How does a small helical protein grip a surface that mixes charged side chains with exposed hydrophobic ones? This site on ribose-5-phosphate isomerase from a Candidatus Taylorbacteria bacterium poses that problem across two helices and a loop. All structures and binding effects here are predicted by computation, not measured.

Target: MKLIFAGDHAGFELKSKLIDYVRSLGHDSEDLGPLLPKAGDDYPDYVIPLAQKVAGKPSTEVRGIVVAGSGQGEIIAMNRVPGARAALFCPCNLELVKASRDHNDSNIFAIGARFCTPEEAKKGIQVWLETPFSNEERHVRRLNKIESLARS

Starting binder, the first lead: MSEAARRFLEAFKAYLRAVEEGAGPELLAQLIREMREGLEEMLRRGEVEEEDREVYEEYLRRFEEEARRLAQ

Predicted starting complex, target first:
Amino acid sequence: MKLIFAGDHAGFELKSKLIDYVRSLGHDSEDLGPLLPKAGDDYPDYVIPLAQKVAGKPSTEVRGIVVAGSGQGEIIAMNRVPGARAALFCPCNLELVKASRDHNDSNIFAIGARFCTPEEAKKGIQVWLETPFSNEERHVRRLNKIESLARS
Amino acid sequence: MSEAARRFLEAFKAYLRAVEEGAGPELLAQLIREMREGLEEMLRRGEVEEEDREVYEEYLRRFEEEARRLAQ
Repeated sequence: MKLIFAGDHAGFELKSKLIDYVRSLGHDSEDLGPLLPKAGDDYPDYVIPLAQKVAGKPSTEVRGIVVAGSGQGEIIAMNRVPGARAALFCPCNLELVKASRDHNDSNIFAIGARFCTPEEAKKGIQVWLETPFSNEERHVRRLNKIESLARS
Repeated sequence: MSEAARRFLEAFKAYLRAVEEGAGPELLAQLIREMREGLEEMLRRGEVEEEDREVYEEYLRRFEEEARRLAQ
């Protein structure tokens, strides 16, 4: 699978570790940056392009991983891109990670580097990558309503 | 990307792997020195803004503290 990464300076170290991790699992990765530590890195400049590259593609072929301080602003921004479905990692309960895949076909996973360990993030990514979308009618219907009802 | 920036990133990534693999304190210190050398070269060449320097220094301080802790 192709995994597209982005983040900010707060997530830079963790992002580097997680790129190595997913490559060790046999996935391809692309890093949209920042490629070096940078103050003043406004998250929309990095995460909107990521969401645009992911949106509209099968979540079995392309997904995004965002590593930032908290991930909160990042998911707000990315979820404004039609076809992007960003879920925020909560290390407290892996069932939330599974639900984001099984129920919601999440195609972007956001990780707050200030709120988890690298080991927690790796486990979250592992569960997120291995959990398929169920394709149940009710879930497909609800995802379609997001696209039709939120369209302006 | 400049050669100085690649030098920094290669040392940065090598440090992260070395910690994960349980490398000894001499290798960790060497990799931190390589990162600092790359940063200083980037600064001399005008490739790093002064405000960005603070971000690099914060990472380097954290790595130095980590390396000391792991040496104990």

Every edit is to the binder.

## Variant 1: a hydroxyl and an amide

Binder Phe12, in helix 1, rests against target Phe12 and Glu13, while Asp52, in helix 3, touches target Lys38 and hydrogen-bonds to the Ala39 backbone. What do p.Phe12Tyr and p.Asp52Gln do?

They are expected to reduce affinity sharply. No reliable complex emerges, so neither edit can be singled out.

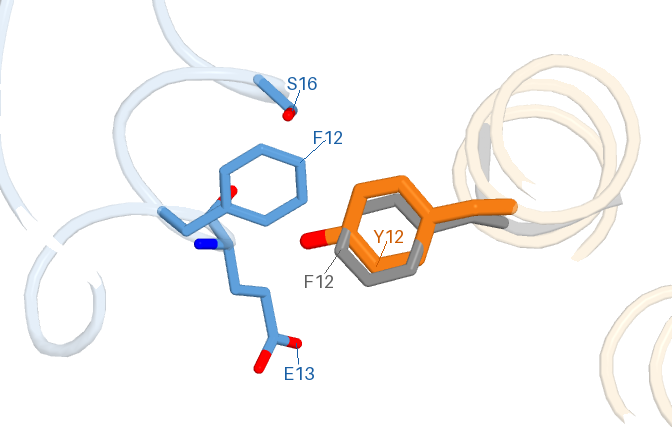
Edit p.Phe12Tyr by target Phe12, Glu13 and Ser16, with the old side chain gray, the new orange and target residues blue. Here and below, any dashes link polar atoms that lie close in one sampled model; the description keeps to bonds found in a majority of the models.

## Variant 2: along helix 3

Binder Glu50 has no lasting contact, and Val55 meets target His9, Pro37 and Ala39. How do p.Glu50Pro and p.Val55Leu fare?

This pair is expected to enhance affinity and becomes the current lead. Leu55 also reaches target Lys38, perhaps fitting the loop better, although binder Tyr59 loses its hydrogen bond to the target Glu13 backbone. Pro50 may contribute indirectly.

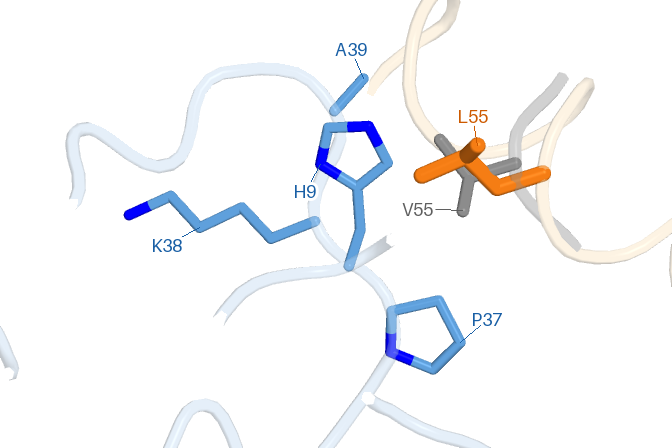
Edit p.Val55Leu by target His9, Pro37, Lys38 and Ala39.

## Variant 3: two charged positions

Binder Asp52 bonds to the target Ala39 backbone, and Arg62, in helix 3, forms a salt bridge with target Glu13. What follows from p.Asp52Glu and p.Arg62His?

Expected affinity falls steeply. Glu52 touches target Lys38 and Ala39 without the hydrogen bond, and His62, shorter and mostly neutral, only grazes Glu13. Both losses probably matter.

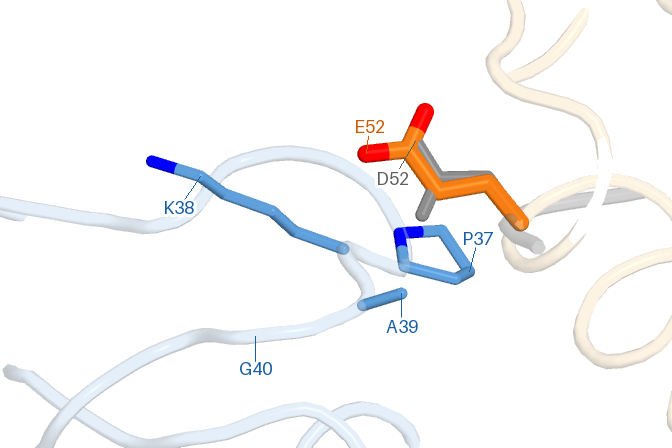
Edit p.Asp52Glu by target Pro37 to Gly40.

## Variant 4: two rings

Binder Phe12 and Tyr59 both contact target Phe12; Tyr59 also touches Pro37 and bonds to the His9 backbone. What about p.Phe12Tyr with p.Tyr59Val?

A large reduction in affinity is expected, with no dependable binding mode. Valine probably cannot cover the same surface, and the added hydroxyl may fit poorly.

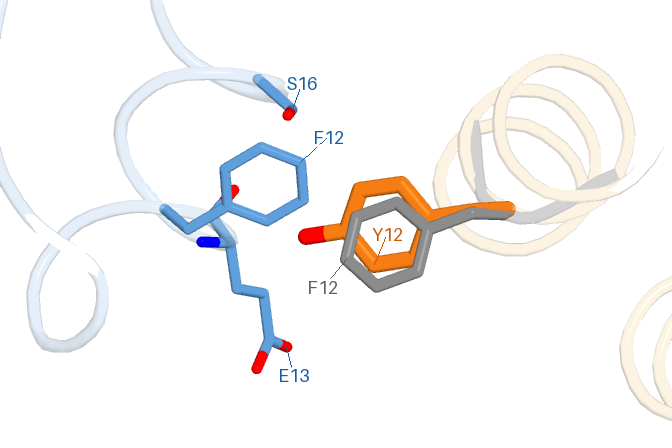
Edit p.Phe12Tyr, overlaid on the earlier pose, by target Phe12, Glu13 and Ser16.

## Variant 5: late in helix 1

Binder Leu16 lies against target Glu13 and Lys17, and Glu20 pairs with target Lys122. How do p.Leu16Met and p.Glu20Phe change things?

They are expected to reduce affinity greatly, and placement becomes uncertain. Phenylalanine cannot form the salt bridge, and flexible methionine may pack less firmly.

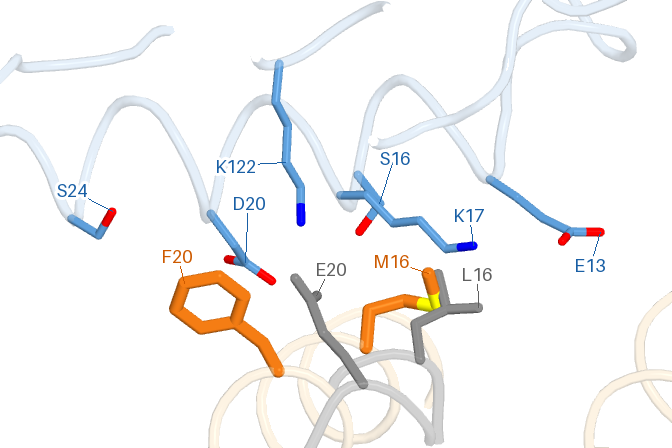
Edits p.Leu16Met and p.Glu20Phe by target Glu13, Lys17, Asp20 and Lys122.

## Variant 6: three nonpolar positions

Binder Leu9 brushes target Phe12, Leu35 and Leu36; binder Phe12 meets target Phe12 and Glu13; Leu55 contacts target His9 and the loop. What happens with p.Leu9Tyr, p.Phe12Arg and p.Leu55Tyr?

Expected affinity drops heavily, with no trustworthy complex. Added bulk and charge may disrupt the hydrophobic patch.

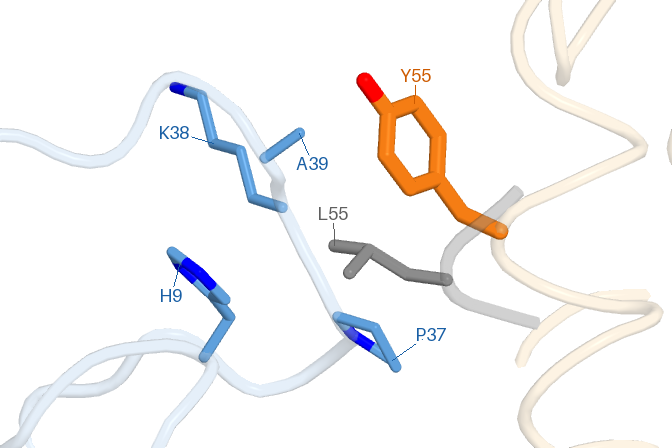
Edit p.Leu55Tyr, overlaid on the earlier pose, by target His9 and Pro37 to Ala39.

## Variant 7: a ring and an amine

Binder Leu55 touches target His9, Pro37, Lys38 and Ala39, while Arg62 pairs with target Glu13. What do p.Leu55Tyr and p.Arg62Lys bring?

The variant is expected to reduce affinity. Lys62 keeps the salt bridge, and Tyr55 hydrogen-bonds to target His9 but leaves Pro37. The new bond may not repay the lost packing, though lysine could share the cost.

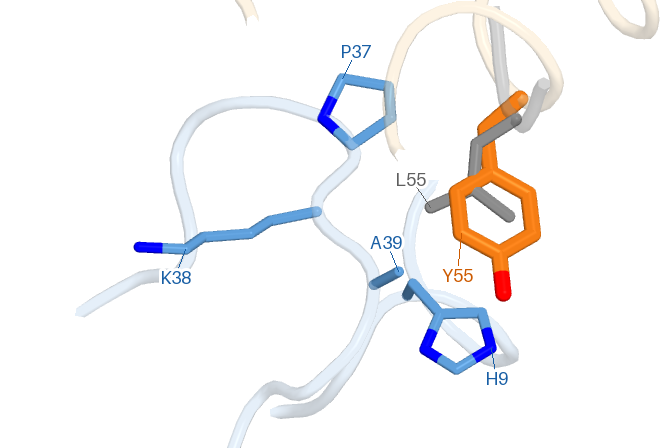
Edit p.Leu55Tyr by target His9 and Pro37 to Ala39.

## Variant 8: helix 2

Binder Met42 only skims target Leu36. Does p.Met42Ile matter?

Alone, it is expected to reduce affinity severely, leaving no reliable pose. So light a contact cannot explain this; the branched side chain may disturb the binder's core.

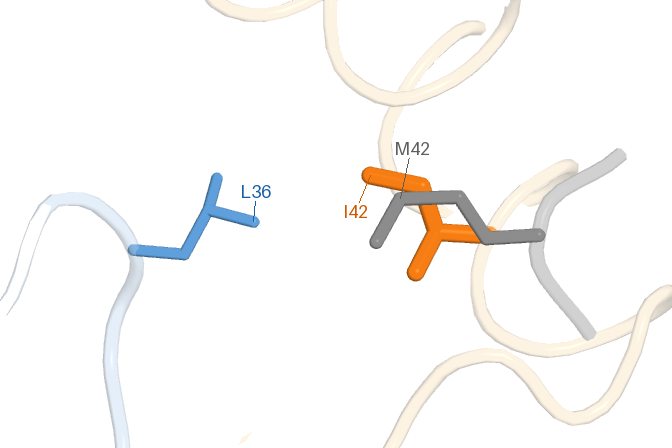
Edit p.Met42Ile, overlaid on the earlier pose, by target Leu36.

## Variant 9: tyrosine and proline

Binder Phe12 faces target Phe12 and Glu13, and Leu55 faces target His9 and the loop. How do p.Phe12Tyr and p.Leu55Pro perform?

A steep loss of affinity is expected, and the docking is uncertain. Proline may distort helix 3. Tyr12 accompanies three large losses, but never appears alone.

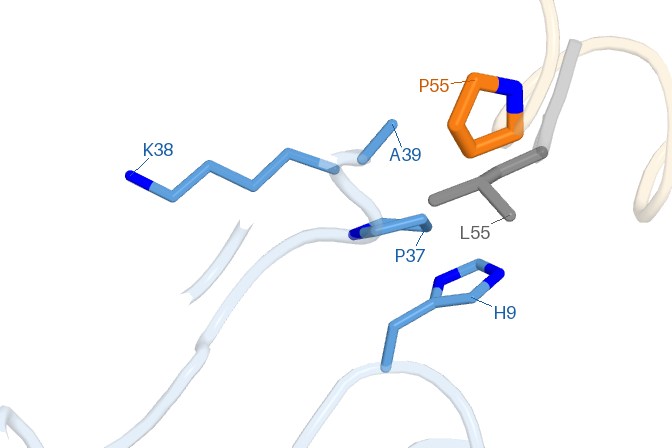
Edit p.Leu55Pro by target His9 and Pro37 to Ala39.

## Variant 10: larger side chains

Binder Leu16 contacts target Glu13 and Lys17, and Asp52 contacts target Lys38 and Ala39. What comes of p.Leu16Trp and p.Asp52Tyr?

Together they are expected to reduce affinity markedly. No convincing complex forms, possibly because either ring crowds the interface.

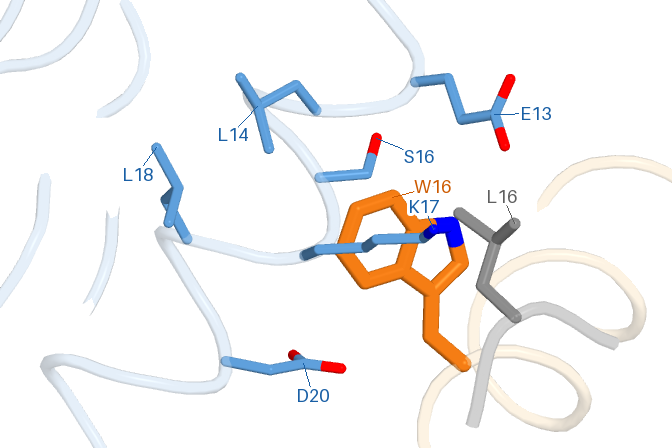
Edit p.Leu16Trp, overlaid on the earlier pose, by target Glu13, Ser16, Lys17 and Asp20.

## Variant 11: early in helix 1

Binder Phe8 lightly touches target Leu36. What does p.Phe8Leu do?

Expected affinity is much lower, with no settled pose. The contact offers little explanation; the ring may brace the binder's helices.

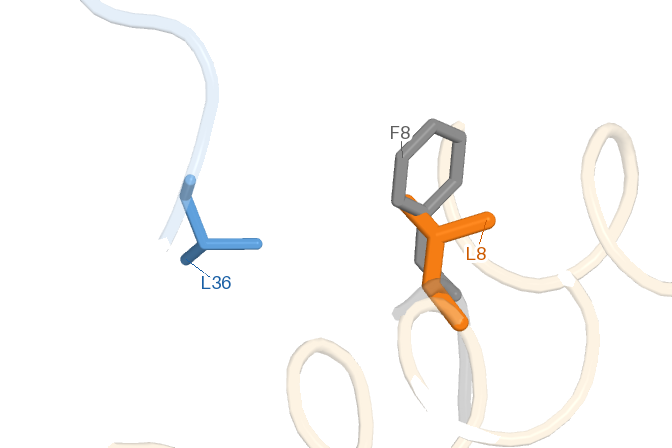
Edit p.Phe8Leu, overlaid on the earlier pose, by target Leu36.

## Variant 12: the amino terminus

Binder Met1 rests on target Leu35. What is the effect of p.Met1Leu?

This single edit is expected to enhance affinity and joins the current lead. Leu1 contacts both target Leu35 and Leu36, and binder Ala5 settles against Leu36. Fuller hydrophobic coverage is the likely reason.

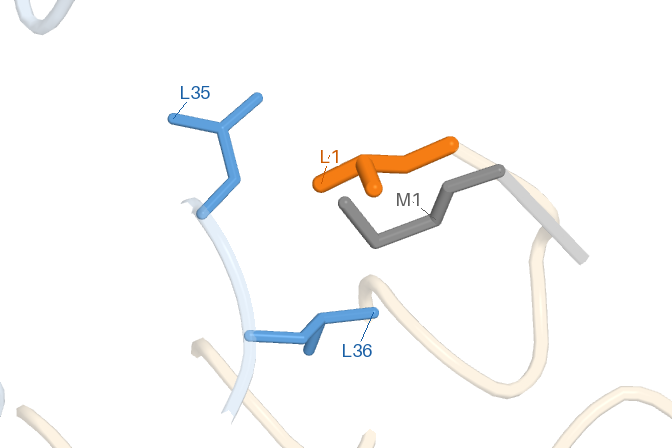
Edit p.Met1Leu by target Leu35 and Leu36.

## Variant 13: two basic residues

In binder helix 1, Lys13 has no persistent contact, and Arg17 pairs with target Asp20. How do p.Lys13Glu and p.Arg17His fare?

They are expected to reduce affinity strongly. His17 hardly reaches target Asp20, and binder Glu20 now sits near that same acid. Repulsion probably replaces attraction.

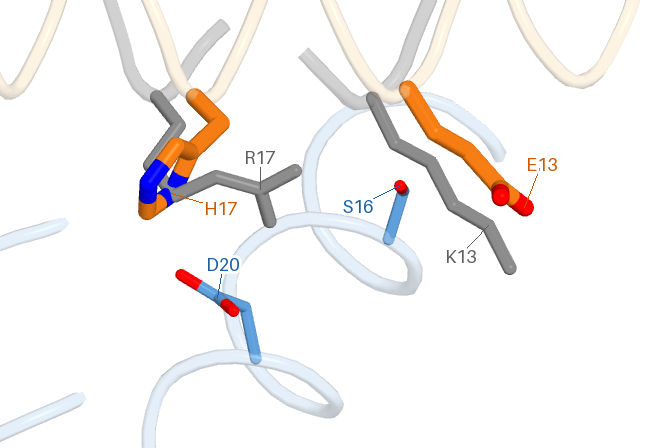
Edits p.Arg17His and p.Lys13Glu by target Ser16 and Asp20.

## Variant 14: smaller side chains

Binder Ala5 touches target Leu36, Asp52 meets target Lys38 and the Ala39 backbone, and Glu64 makes no regular contact. What follows from p.Ala5Gly, p.Asp52Ser and p.Glu64Ser?

Enhanced affinity is expected, and all three enter the current lead. Gly5 only brushes target Leu36, but Ser52 retains the backbone bond. Binder Phe8 gains target Pro37, and binder Glu49 pairs with target Lys38. Smaller residues may let the loop settle closer, though no single edit can be credited.

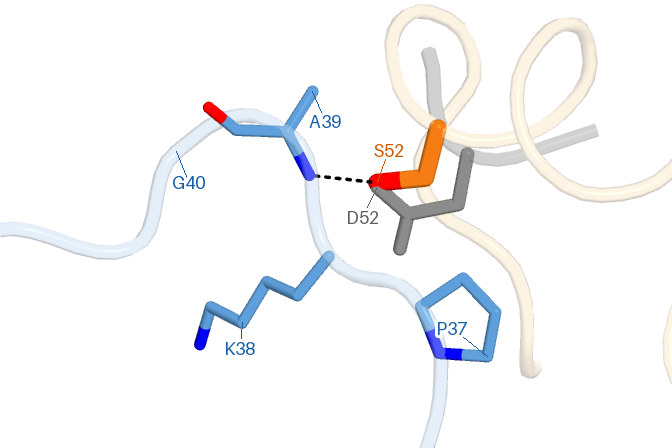
Edit p.Asp52Ser by target Pro37 to Gly40.

## Variant 15: shorter by a carbon or more

Binder Leu9 contacts target Phe12, Leu16 contacts target Glu13 and Lys17, and Glu58 has no stable partner. What about p.Leu9Ala, p.Leu16Val and p.Glu58Asp?

Expected affinity declines sharply. Ala9 leaves target Phe12 and merely grazes Leu35 and Leu36, while Val16 trades target Glu13 for Ser16. Lost packing probably outweighs new loop contacts from binder Phe8 and Tyr56.

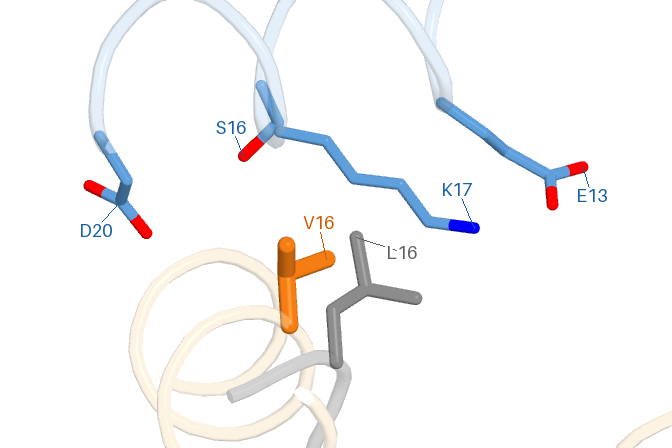
Edit p.Leu16Val by target Glu13, Ser16, Lys17 and Asp20.

## Variant 16: rearranged charges

Binder Ala14 has no lasting contact, Arg17 pairs with target Asp20, and Glu51 touches target Ala39. What do p.Ala14Arg, p.Arg17Glu and p.Glu51Tyr do?

They are expected to reduce affinity greatly, and no credible complex results. Binder Glu17 would plausibly repel target Asp20, though the other edits may contribute.

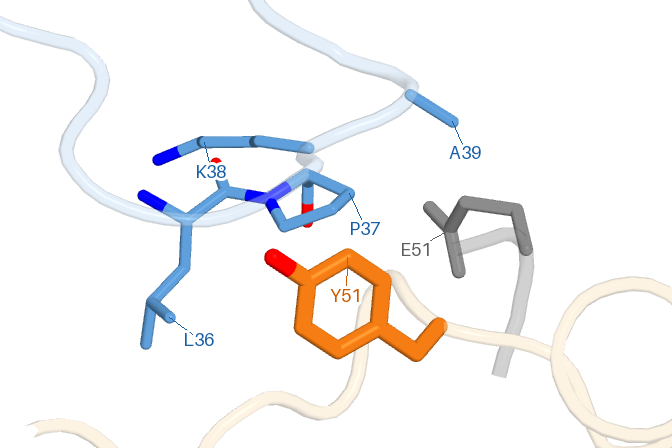
Edit p.Glu51Tyr, overlaid on the earlier pose, by target Leu36 to Ala39.

## What this target wants

Variant 14 is the best overall, with a confidently modelled interface and much higher expected affinity than the start. It carries p.Met1Leu, p.Ala5Gly, p.Glu50Pro, p.Asp52Ser, p.Val55Leu and p.Glu64Ser.

Final binder: LSEAGRRFLEAFKAYLRAVEEGAGPELLAQLIREMREGLEEMLRRGEVEPESRELYEEYLRRFSEEARRLAQ

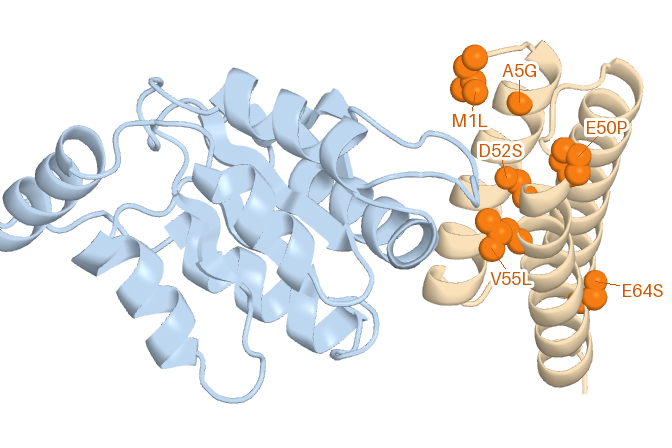
The final complex, with the target pale blue, the binder pale orange and changed side chains as orange spheres.

The predictions favor close nonpolar packing: binder Leu9, Phe12 and Tyr59 around target Phe12, and Leu16 against target Glu13 and Lys17. Along the target loop, they favor binder Leu1 on Leu35 and Leu36; Phe8, Leu55 and Tyr56 on Pro37; and a short polar residue at binder position 52 that bonds to the Ala39 backbone.

They also favor complementary charges: binder Arg17 with target Asp20, Arg62 with target Glu13, Glu20 with target Lys122, and Glu49 with target Lys38.

The models argue against breaking these pairs, enlarging binder position 52, or resizing Leu9 and Leu16, though that evidence comes from combined edits. Single edits warn against replacing binder Phe8 with leucine or Met42 with isoleucine, however slight their target contacts look.